The target is a glutaredoxin family protein from Gammaproteobacteria. The site addressed here spans several helices and the loops beside them, and the binder is an antibody Fv with a heavy chain (HC) and a light chain (LC).

Target sequence: MKSTTPILTFYHRENCHLCEDMWRHLRELQTGRDFDFELVRVDVDSDNVLQQRFGTLVPVLLGDDRVICNYYLDPEALERYLTGVV

Starting design: VH: QVQLQQPGADLVRPGVSVKLSCKASGYTSTRYAFNWVKQRPGQGLEWIGMISYDGVFPRLSQKFKDKATLTVDKSSSTAYMQLSSPTSEDSAVYYCARQDLDRNIMDYWGQGTLVTVSA VL: DIVLTQSPASLTVSLGQRATISCRASKSGYFSSYLYAEWYQQKPGQPPKLLIYRTSNLQSGIPARFSGSGSRTDFTLTINPVEADDVATYYCQQMPFATLTFGGGTKLEIK

Co-folded model of the target and the binder:
């Protein structure tokens, strides 16, 4: 009820079909109302620190400081993160 | 020229673990992964799992999670798949294939290793 | 947990005819509309060869008589016209969630 909606950070880059696919699946989950979260999309090539940290791993989905999944959306890992199960 | 080199055959005794190799050459990008695919004689393709170029992100199908272990030797660009406790059901051709992580396709395949588990 | 159902299991055609192979994906609990299919050709004694990726894109070096179409859960590989070199087994494949699945295969034969 009062708990803030979780914010997930999506790290991606241009010309990345895998990034496009994960983004589309995340939006489908968001609109399907099975999960409650907000998305922030960050281009890793906009910042040298991000490029070094995530450039070979994109797409990467983070919640706070935790990697939820990378390369492919993992719906079970996302569900565990959103419900507080590790 | 992209190549995935696999030994042509391996004869295996039941219960004795075997480790199959797939040596990649002709590319240096870190945006590739290795897939492993099983095909029994006269049957279709079964995905076993995938592993990133550096060996950090393995993923196995549920059917093979207790049968197969995937590793990579990054320095030699060689992927490995170990079959534990082989039985006759494990007799098959095992392919490795390169996954292009940006395009999300398997664009190059090895010739396969025929594993025969002897009686 | 996606299941790919190919039909028919085997198909016999005359040279020069059109061959149509279907692949239907089961729905996942959360996703139904963002699936793509890949198509592979496999000849006896050879590894699979990628023909079509992301439903409708022709892989480099593949003849234009191969085409793919479809959306959501229903995908089609079309070979037109069929040539003698096309005798093979054809597989559809999907990998939306790092869980790769192949269809059961369709064997194409020439009369």
């Amino acid at each position: 009820m009062k708990s803030t909606t979780p914010i997930l950070t999506f790290y991606h880059r241009e010309n990345c079909h895998l990034c496009e696919d994960m983004w589309r699946h995340l939006r489908e989950l968001q609109t399907g109302r099975d999960f409650d979260f907000e998305l922030v999309r960050v281009d890793v090539d906009s910042d040298n620190v991000l490029q070094q940290r995530f450039g070979t791993l994109v797409p990467v989905l983070l919640g706070d400081d935790r990697v939820i999944c990378n390369y492919y959306l993992d719906p079970e890992a996302l569900e565990r993160y959103l419900t507080g199960v590790v | 020229q992209v190549q995935l080199q696999q030994p042509g055959a391996d004869l295996v005794r039941p219960g004795v673990s075997v480790k199959l190799s797939c040596k990649a050459s002709g590319y240096t990008s870190t945006r590739y992964a290795f897939n492993w695919v099983k095909q029994r004689p006269g049957q279709g393709l079964e995905w076993i799992g995938m592993i990133s170029y550096d060996g950090v992100f393995p993923r196995l199908s549920q059917k093979f999670k207790d049968k197969a272990t995937l590793t990579v030797d990054k320095s030699s660009s060689t992927a490995y798949m170990q079959l534990s406790s082989p039985t006759s059901e494990d007799s098959a051709v095992y392919y490795c294939a390169r996954q292009d992580l940006d395009r999300n396709i398997m664009d190059y395949w090895g010739q396969g290793t025929l594993v025969t588990v002897s009686a | 947990d996606i299941v790919l159902t190919q039909s028919p299991a085997s198909l016999t055609v005359s040279l020069g005819q059109r061959a149509t192979i279907s692949c239907r994906a089961s729905k996942s609990g959360y996703f139904s509309s963002y699936l793509y299919a890949e198509w592979y050709q496999q000849k006896p004694g050879q590894p699979p060869k990628l023909l079509i990726y992301r439903t409708s894109n022709l892989q480099s070096g593949i003849p234009a008589r191969f085409s793919g179409s479809g959306s959501r859960t229903d995908f089609t590989l079309t070979i037109n016209p069929v040539e003698a070199d096309d005798v093979a087994t054809y597989y559809c494949q999907q990998m939306p969630f790092a869980t790769l699945t192949f269809g059961g295969g369709t064997k194409l034969e020439i009369k």

All structures and binding outcomes described here come from computational prediction, and none from measurement. Numbering runs sequentially along each chain. Binder residues always carry HC or LC, and residues without a prefix belong to the target.

At the start, HC R31 hydrogen bonds to the backbone of T56 and V58, while HC L101 and HC N104 between them cover L18, Y71 and Y72. The first light-chain loop lays aromatic and hydroxyl side chains along the helix bearing R24, H25 and E28. Each round applies a set of substitutions to the template, meaning the best design so far.

Round 1. With HC R31K + LC F31W + LC Y36L, predicted binding weakens sharply. In the template, HC R31 holds the target backbone, LC F31 nestles among H25, E28, L29, L73 and P75, and LC Y36 hydrogen bonds to R24. The variant cannot be placed reliably, so its contacts are unknown, and the starting design remains the template.

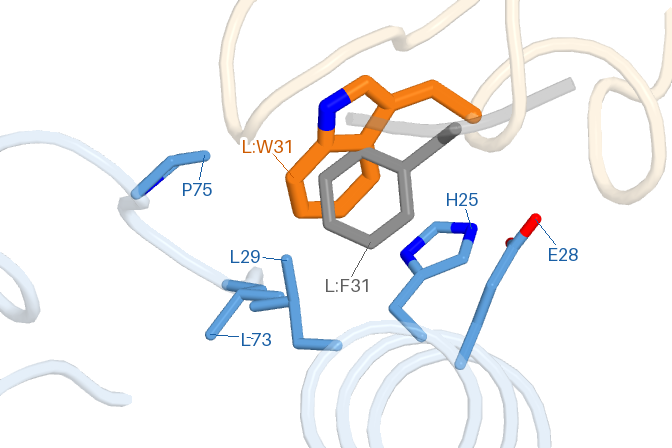
LC F31W, with the old side chain in gray, the new one in orange, and target H25, E28, L29, L73 and P75 in blue. Each close-up shows one of several predicted models, with close polar atoms joined by dashes; some don't hold up in repeat predictions, and the text doesn't count them.

Round 2. For the HC R31E + LC Y36F + LC P96K + LC F97Y variant, the interface is predicted to bind far worse. No trustworthy pose emerges. Glutamate cannot donate hydrogen bonds as HC R31 does, and phenylalanine lacks the hydroxyl that LC Y36 offers to R24, so either loss may contribute. The set is dropped.

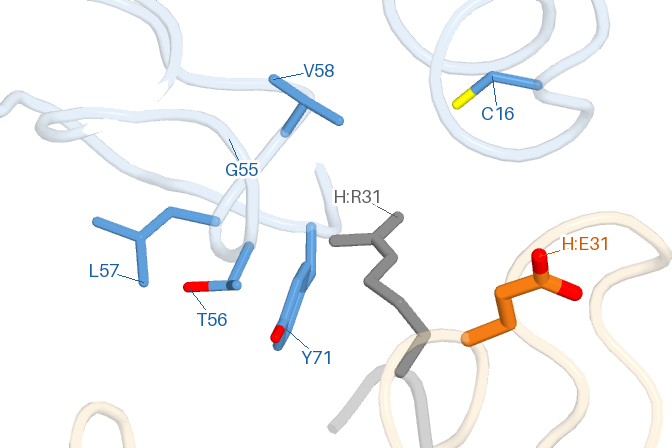
HC R31E near target T56, L57 and V58.

Round 3. For this binder, HC R59Y + LC Y30E + LC Y34F hinders modelled binding. HC Y59 gains hydrogen bonds to N70, and LC F34 keeps the packing of the tyrosine it replaces. LC E30 forms a salt bridge with R33 but gives up L29, F35 and P75, while LC F31 loses H25 and L73. The new polar contacts apparently do not repay the lost packing, and the template stands.

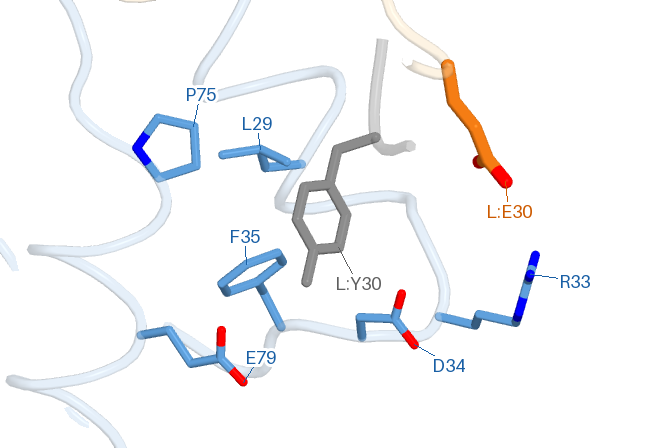
LC Y30E with target L29, R33, F35 and P75.

Round 4. With HC A33L + HC Q99T + LC Q59E + LC F97Y, predicted binding improves. HC L33 reaches Y71 and Y72, where alanine makes no lasting contact, and the ring at LC position 97 moves from H25 to P75. HC T99 only grazes Y72, LC E59 stays off the target, and HC F57 loses L57. Leucine filling space against two aromatic rings is a plausible source of the gain, though it is not tested alone. All four substitutions enter the template.

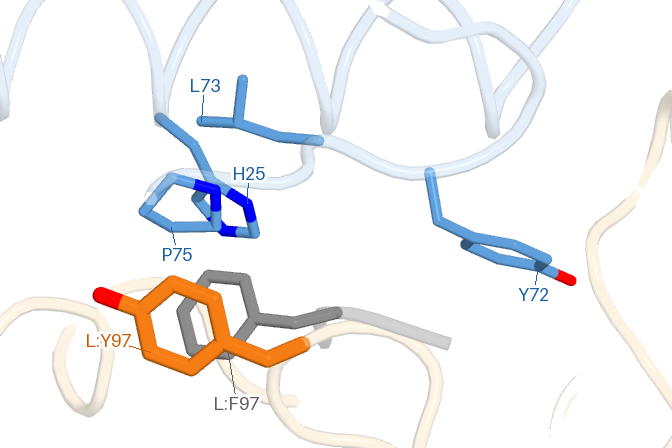
LC F97Y among target H25, Y72, L73 and P75.

Round 5. The HC D102L + LC Y30H variant is expected to bind much worse. In the template, HC D102 shares a backbone hydrogen bond with H17 and LC Y30 rests on L29. The variant's placement is too uncertain to show what becomes of either contact, and neither substitution is kept.

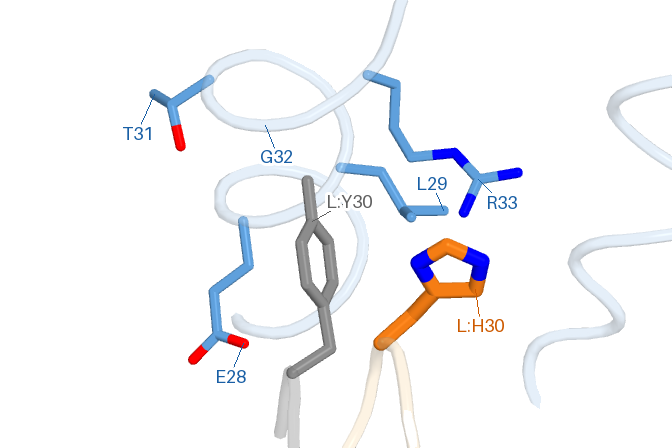
LC Y30H, overlaid on the template's pose, near target E28, L29 and R33.

Round 6. HC P58L + HC R103Q helps predicted binding. HC position 58 has no stable target contact before or after, and HC position 103 still only brushes H17. The visible change is at LC R54, which trades its salt bridge with D21 for a hydrogen bond to H17 and no longer sits near the positive R24. Reduced charge repulsion may explain the gain. Both substitutions are carried forward.

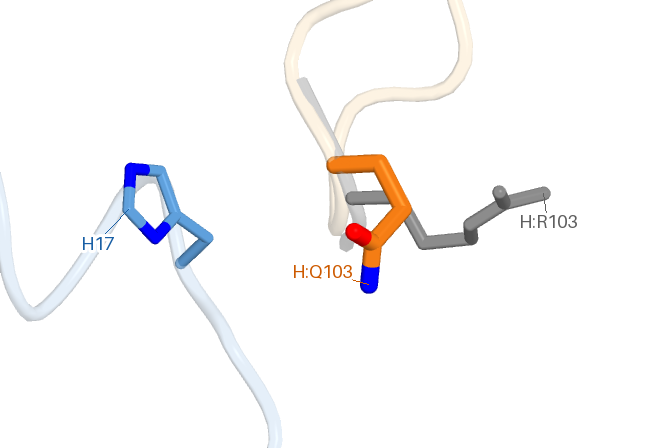
HC R103Q beside target H17.

Round 7. With HC Y53L + HC I105A, computed binding holds about steady. Neither original residue does much at the interface, although HC Y53 skims T56. Salt bridges appear from HC R59 to D74 and from LC R54 to D21, while the hydrogen bonds to H17 and the packing of HC R31 against V58 disappear. These changes may roughly cancel, and the template is retained.

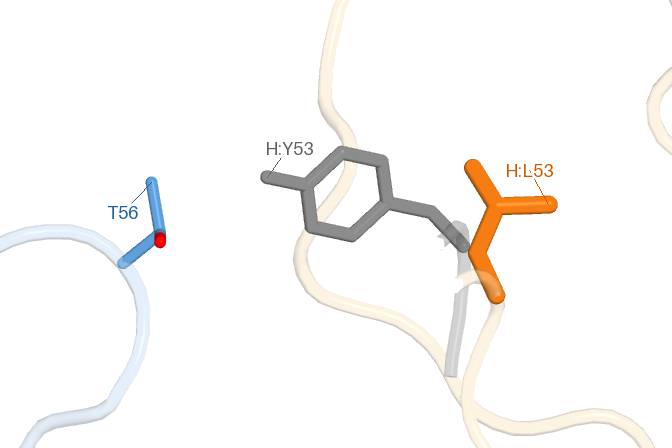
HC Y53L beside target T56.

Round 8. For the HC D102G + LC Y30E + LC R54L variant, the modelled interface binds far worse. HC D102 and LC R54 are the template's hydrogen-bond partners for H17, and LC Y30 now lies against P75. Disturbing both ends of the site may be too much, but there is no dependable pose to confirm this. The set is discarded.

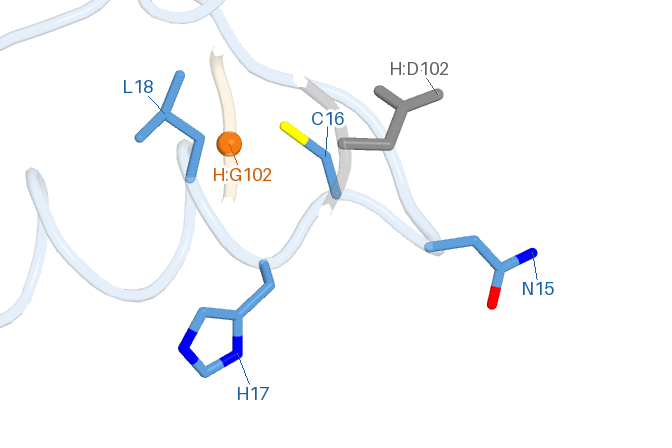
HC D102G, overlaid on the template's pose, near target C16, H17 and L18.

Round 9. For this binder, HC L101I + HC N104V + LC F31Y + LC R54Y greatly hinders predicted binding. HC L101 normally fits against L18, Y71 and Y72, and HC N104 hydrogen bonds to Y72, which a valine side chain cannot do. The LC substitutions alter residues facing H25 and H17 as well. The variant finds no convincing placement, so the cause is unresolved and the template stays.

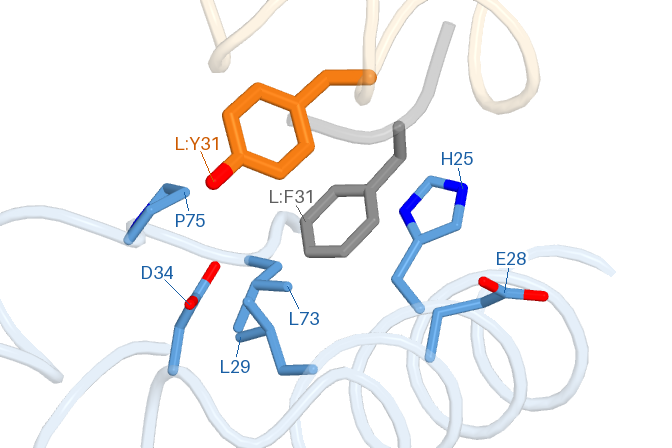
LC F31Y, overlaid on the template's pose, with target H25, E28, L29 and L73.

Round 10. With HC F57P + HC T99N, modelled binding weakens severely. HC F57 lies against Y71 and Y72, whereas proline makes no lasting contact. HC N99 gains a hydrogen bond to Y72, but this seems a poor exchange for aromatic packing, and proline may also distort the loop. Neither substitution is adopted.

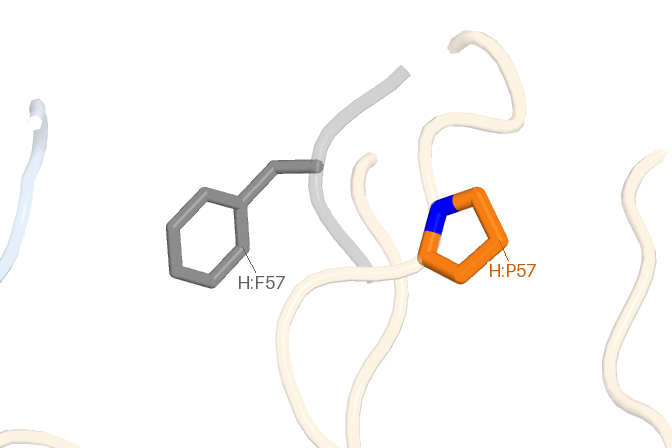
HC F57P, with the template overlaid on the variant's pose and no target residue close enough to draw.

Round 11. The HC N104Y + LC Y34K variant is predicted to bind far worse, and it docks differently. HC Y104 meets R27, Q30 and T31 in place of L18 and Y72, and LC K34 loses the contact with R24. Tyrosine may be too large for the asparagine's niche, and lysine is an unlikely partner for arginine. The template is unchanged.

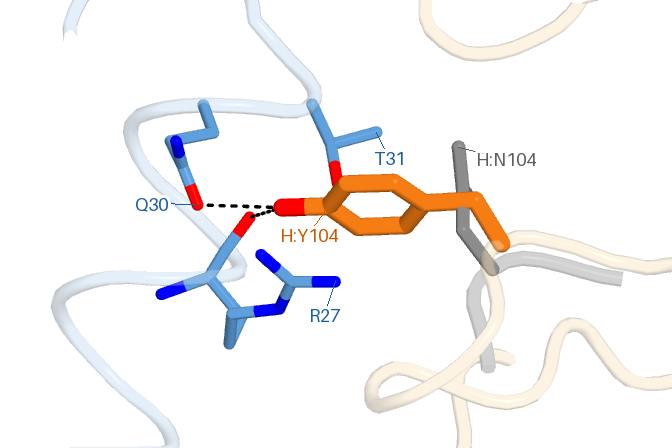
HC N104Y near target R27, Q30 and T31, with the template overlaid on the variant's pose.

Round 12. LC Y30K + LC R54K + LC A98S strongly hinders computed binding. LC K30 loses the tyrosine's contact with P75. LC K54 leaves H17 for a salt bridge with D21, though HC Q103 picks up a hydrogen bond to H17, and LC S98 stays against Y72. The missing ring at LC position 30 is a reasonable suspect, and the set is not kept.

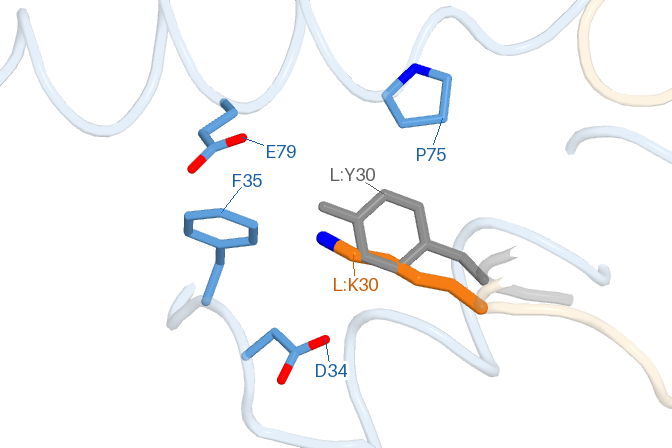
LC Y30K near target F35, P75 and E79.

Round 13. With HC R31G + HC Y53S + HC N104G, predicted binding falls steeply. HC G31 lets go of T56 and V58, HC S53 no longer reaches T56, and HC G104 loses the hydrogen bond to Y72 and scarcely meets L18. Removing two anchoring side chains probably accounts for the loss. The template stands.

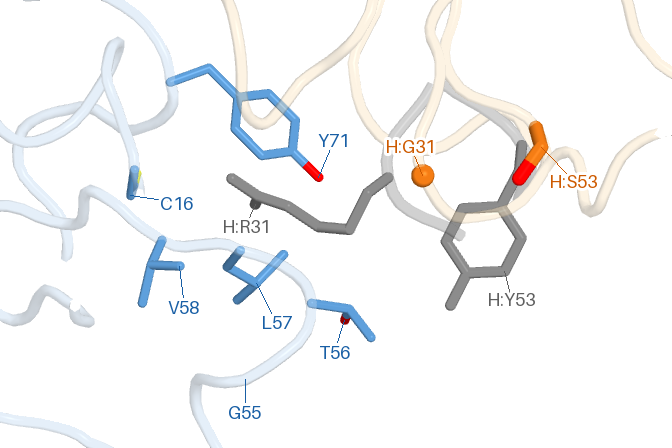
HC R31G and HC Y53S near target T56, V58 and Y71.

Round 14. For the HC L33Q + HC N104Y + LC Y36F variant, the interface is expected to bind much worse. The substitutions replace the leucine against Y71 and Y72 with a polar residue, enlarge the partner of L18 and Y72, and remove the hydroxyl facing R24. Any of these could matter, and the pose is too doubtful to decide. None is retained.

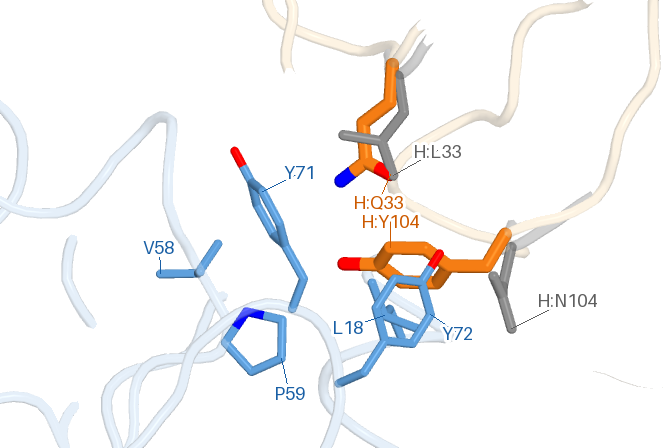
HC N104Y and HC L33Q, overlaid on the template's pose, with target L18, Y71 and Y72.

Round 15. For this binder, HC R31T + LC R54L + LC Y97L badly hinders modelled binding. HC T31 no longer engages T56 or V58, presumably because it is too short. LC L54 still touches H17 but has no hydrogen bond to it, and LC L97 exchanges packing against P75 for glancing contacts with H25 and L73. The template stays.

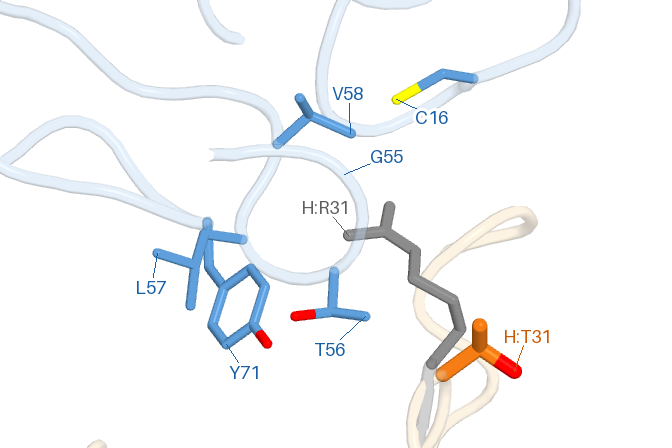
HC R31T near target T56, L57 and V58.

Round 16. With HC D102E + HC N104S + LC Y30D + LC F31Y, predicted binding weakens. HC E102 preserves the backbone bond to H17, and HC S104 keeps L18 but loses the bond to Y72. LC D30 leaves P75, and LC Y31 retains only a faint touch on H25. Thinner packing along this light-chain loop likely contributes, and the set is dropped.

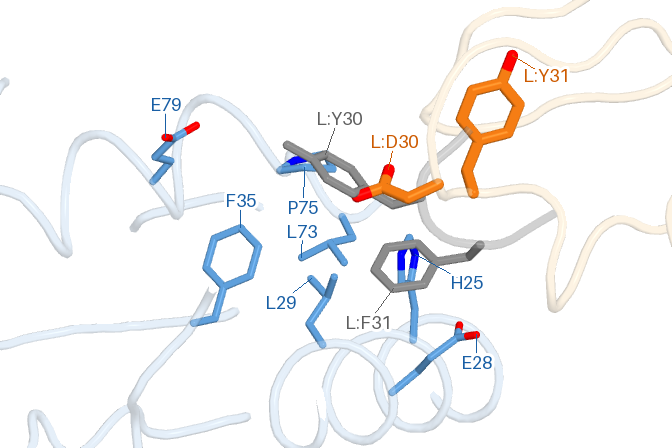
LC F31Y and LC Y30D with target H25, E28, L29 and P75.

Round 17. The HC S29G + LC L35N + LC P96E variant is predicted to bind better. None of these positions holds the target before or after, so their own contacts do not explain the result. Elsewhere, HC R59 gains a salt bridge with D74, LC S33 a backbone hydrogen bond to E28, and LC Y97 contact with H25. HC D102 loses its bond to H17, and LC F31 loses H25 and L29. The loops may be settling differently. All three substitutions join the template.

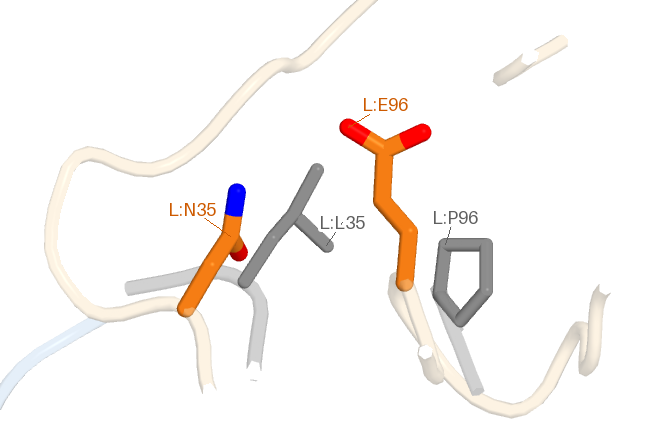
LC L35N and LC P96E, with no target residue close enough to draw.

Round 18. HC R31F + HC F57L + LC Y36N greatly hinders predicted binding. HC F31 touches T56 but makes no backbone hydrogen bonds, and LC N36 loses the tyrosine's bonds to D21 and R24, while HC L57 keeps Y71 and Y72. The pose shifts, adding contacts with Y71, L57 and L29 but breaking light-chain hydrogen bonds to H25, E28 and E79. The lost polar anchors seem to outweigh the gains, and the set is rejected.

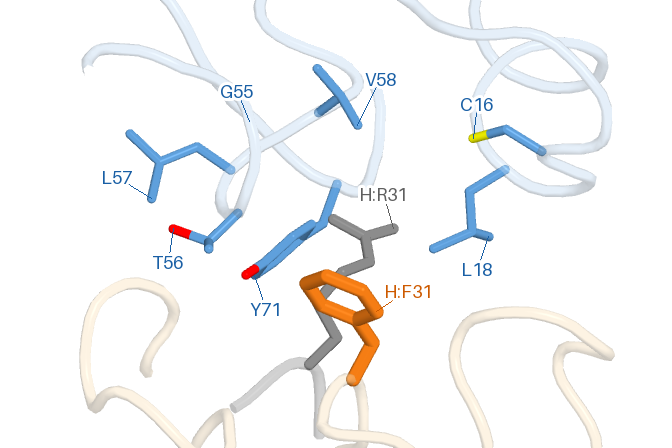
HC R31F near target T56, V58 and Y71.

The best design is therefore the template from round 17. It carries HC S29G + HC A33L + HC P58L + HC Q99T + HC R103Q + LC L35N + LC Q59E + LC P96E + LC F97Y. It is predicted to bind far better than the starting design, and its interface is modelled with confidence.

Final design: VH: QVQLQQPGADLVRPGVSVKLSCKASGYTGTRYLFNWVKQRPGQGLEWIGMISYDGVFLRLSQKFKDKATLTVDKSSSTAYMQLSSPTSEDSAVYYCARTDLDQNIMDYWGQGTLVTVSA VL: DIVLTQSPASLTVSLGQRATISCRASKSGYFSSYNYAEWYQQKPGQPPKLLIYRTSNLESGIPARFSGSGSRTDFTLTINPVEADDVATYYCQQMEYATLTFGGGTKLEIK

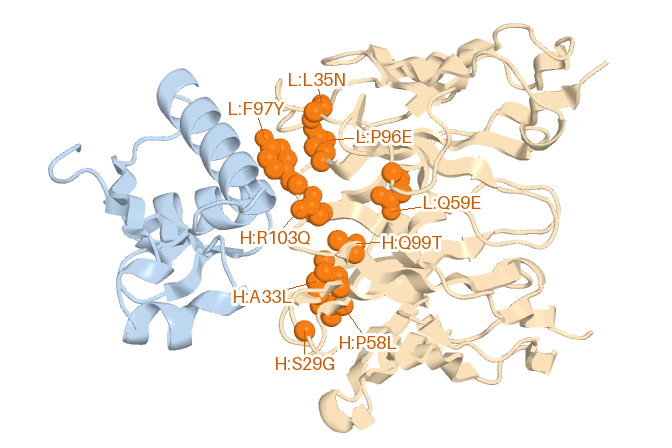
The final complex, with the target in pale blue, the binder in pale orange, and side chains that differ from the start as orange spheres.

The predictions favor a hydrophobic cover over target L18, Y71 and Y72, supplied by HC L33, HC F57 and HC L101 with help from LC M95 and LC A98. Within this patch, HC N104 offers a compact amide that both packs and hydrogen bonds to Y72. Beside it, the backbone of T56 and V58 appears to want the long reach and hydrogen-bond donors of HC R31. Every variant replacing either residue fares worse, although each carries other substitutions too.

On the light chain, the predictions favor rings and hydroxyls: LC Y30 against F35, P75 and E79, LC Y97 against H25, L73 and P75, and LC Y34 along R24 and E28. LC S32 and LC S33 hydrogen bond to E28, LC Y36 to D21 and R24, and LC R54 to H17, while HC R59 adds a salt bridge with D74.

The same predictions argue against a charged residue at LC position 30, removing the tyrosine at LC position 36, replacing HC R31, HC F57, HC N104, LC F31 or LC R54, and giving up established packing for a new polar contact. The gains come from sets that leave these residues in place and change positions with little or no target contact, along with one conservative exchange of aromatic rings.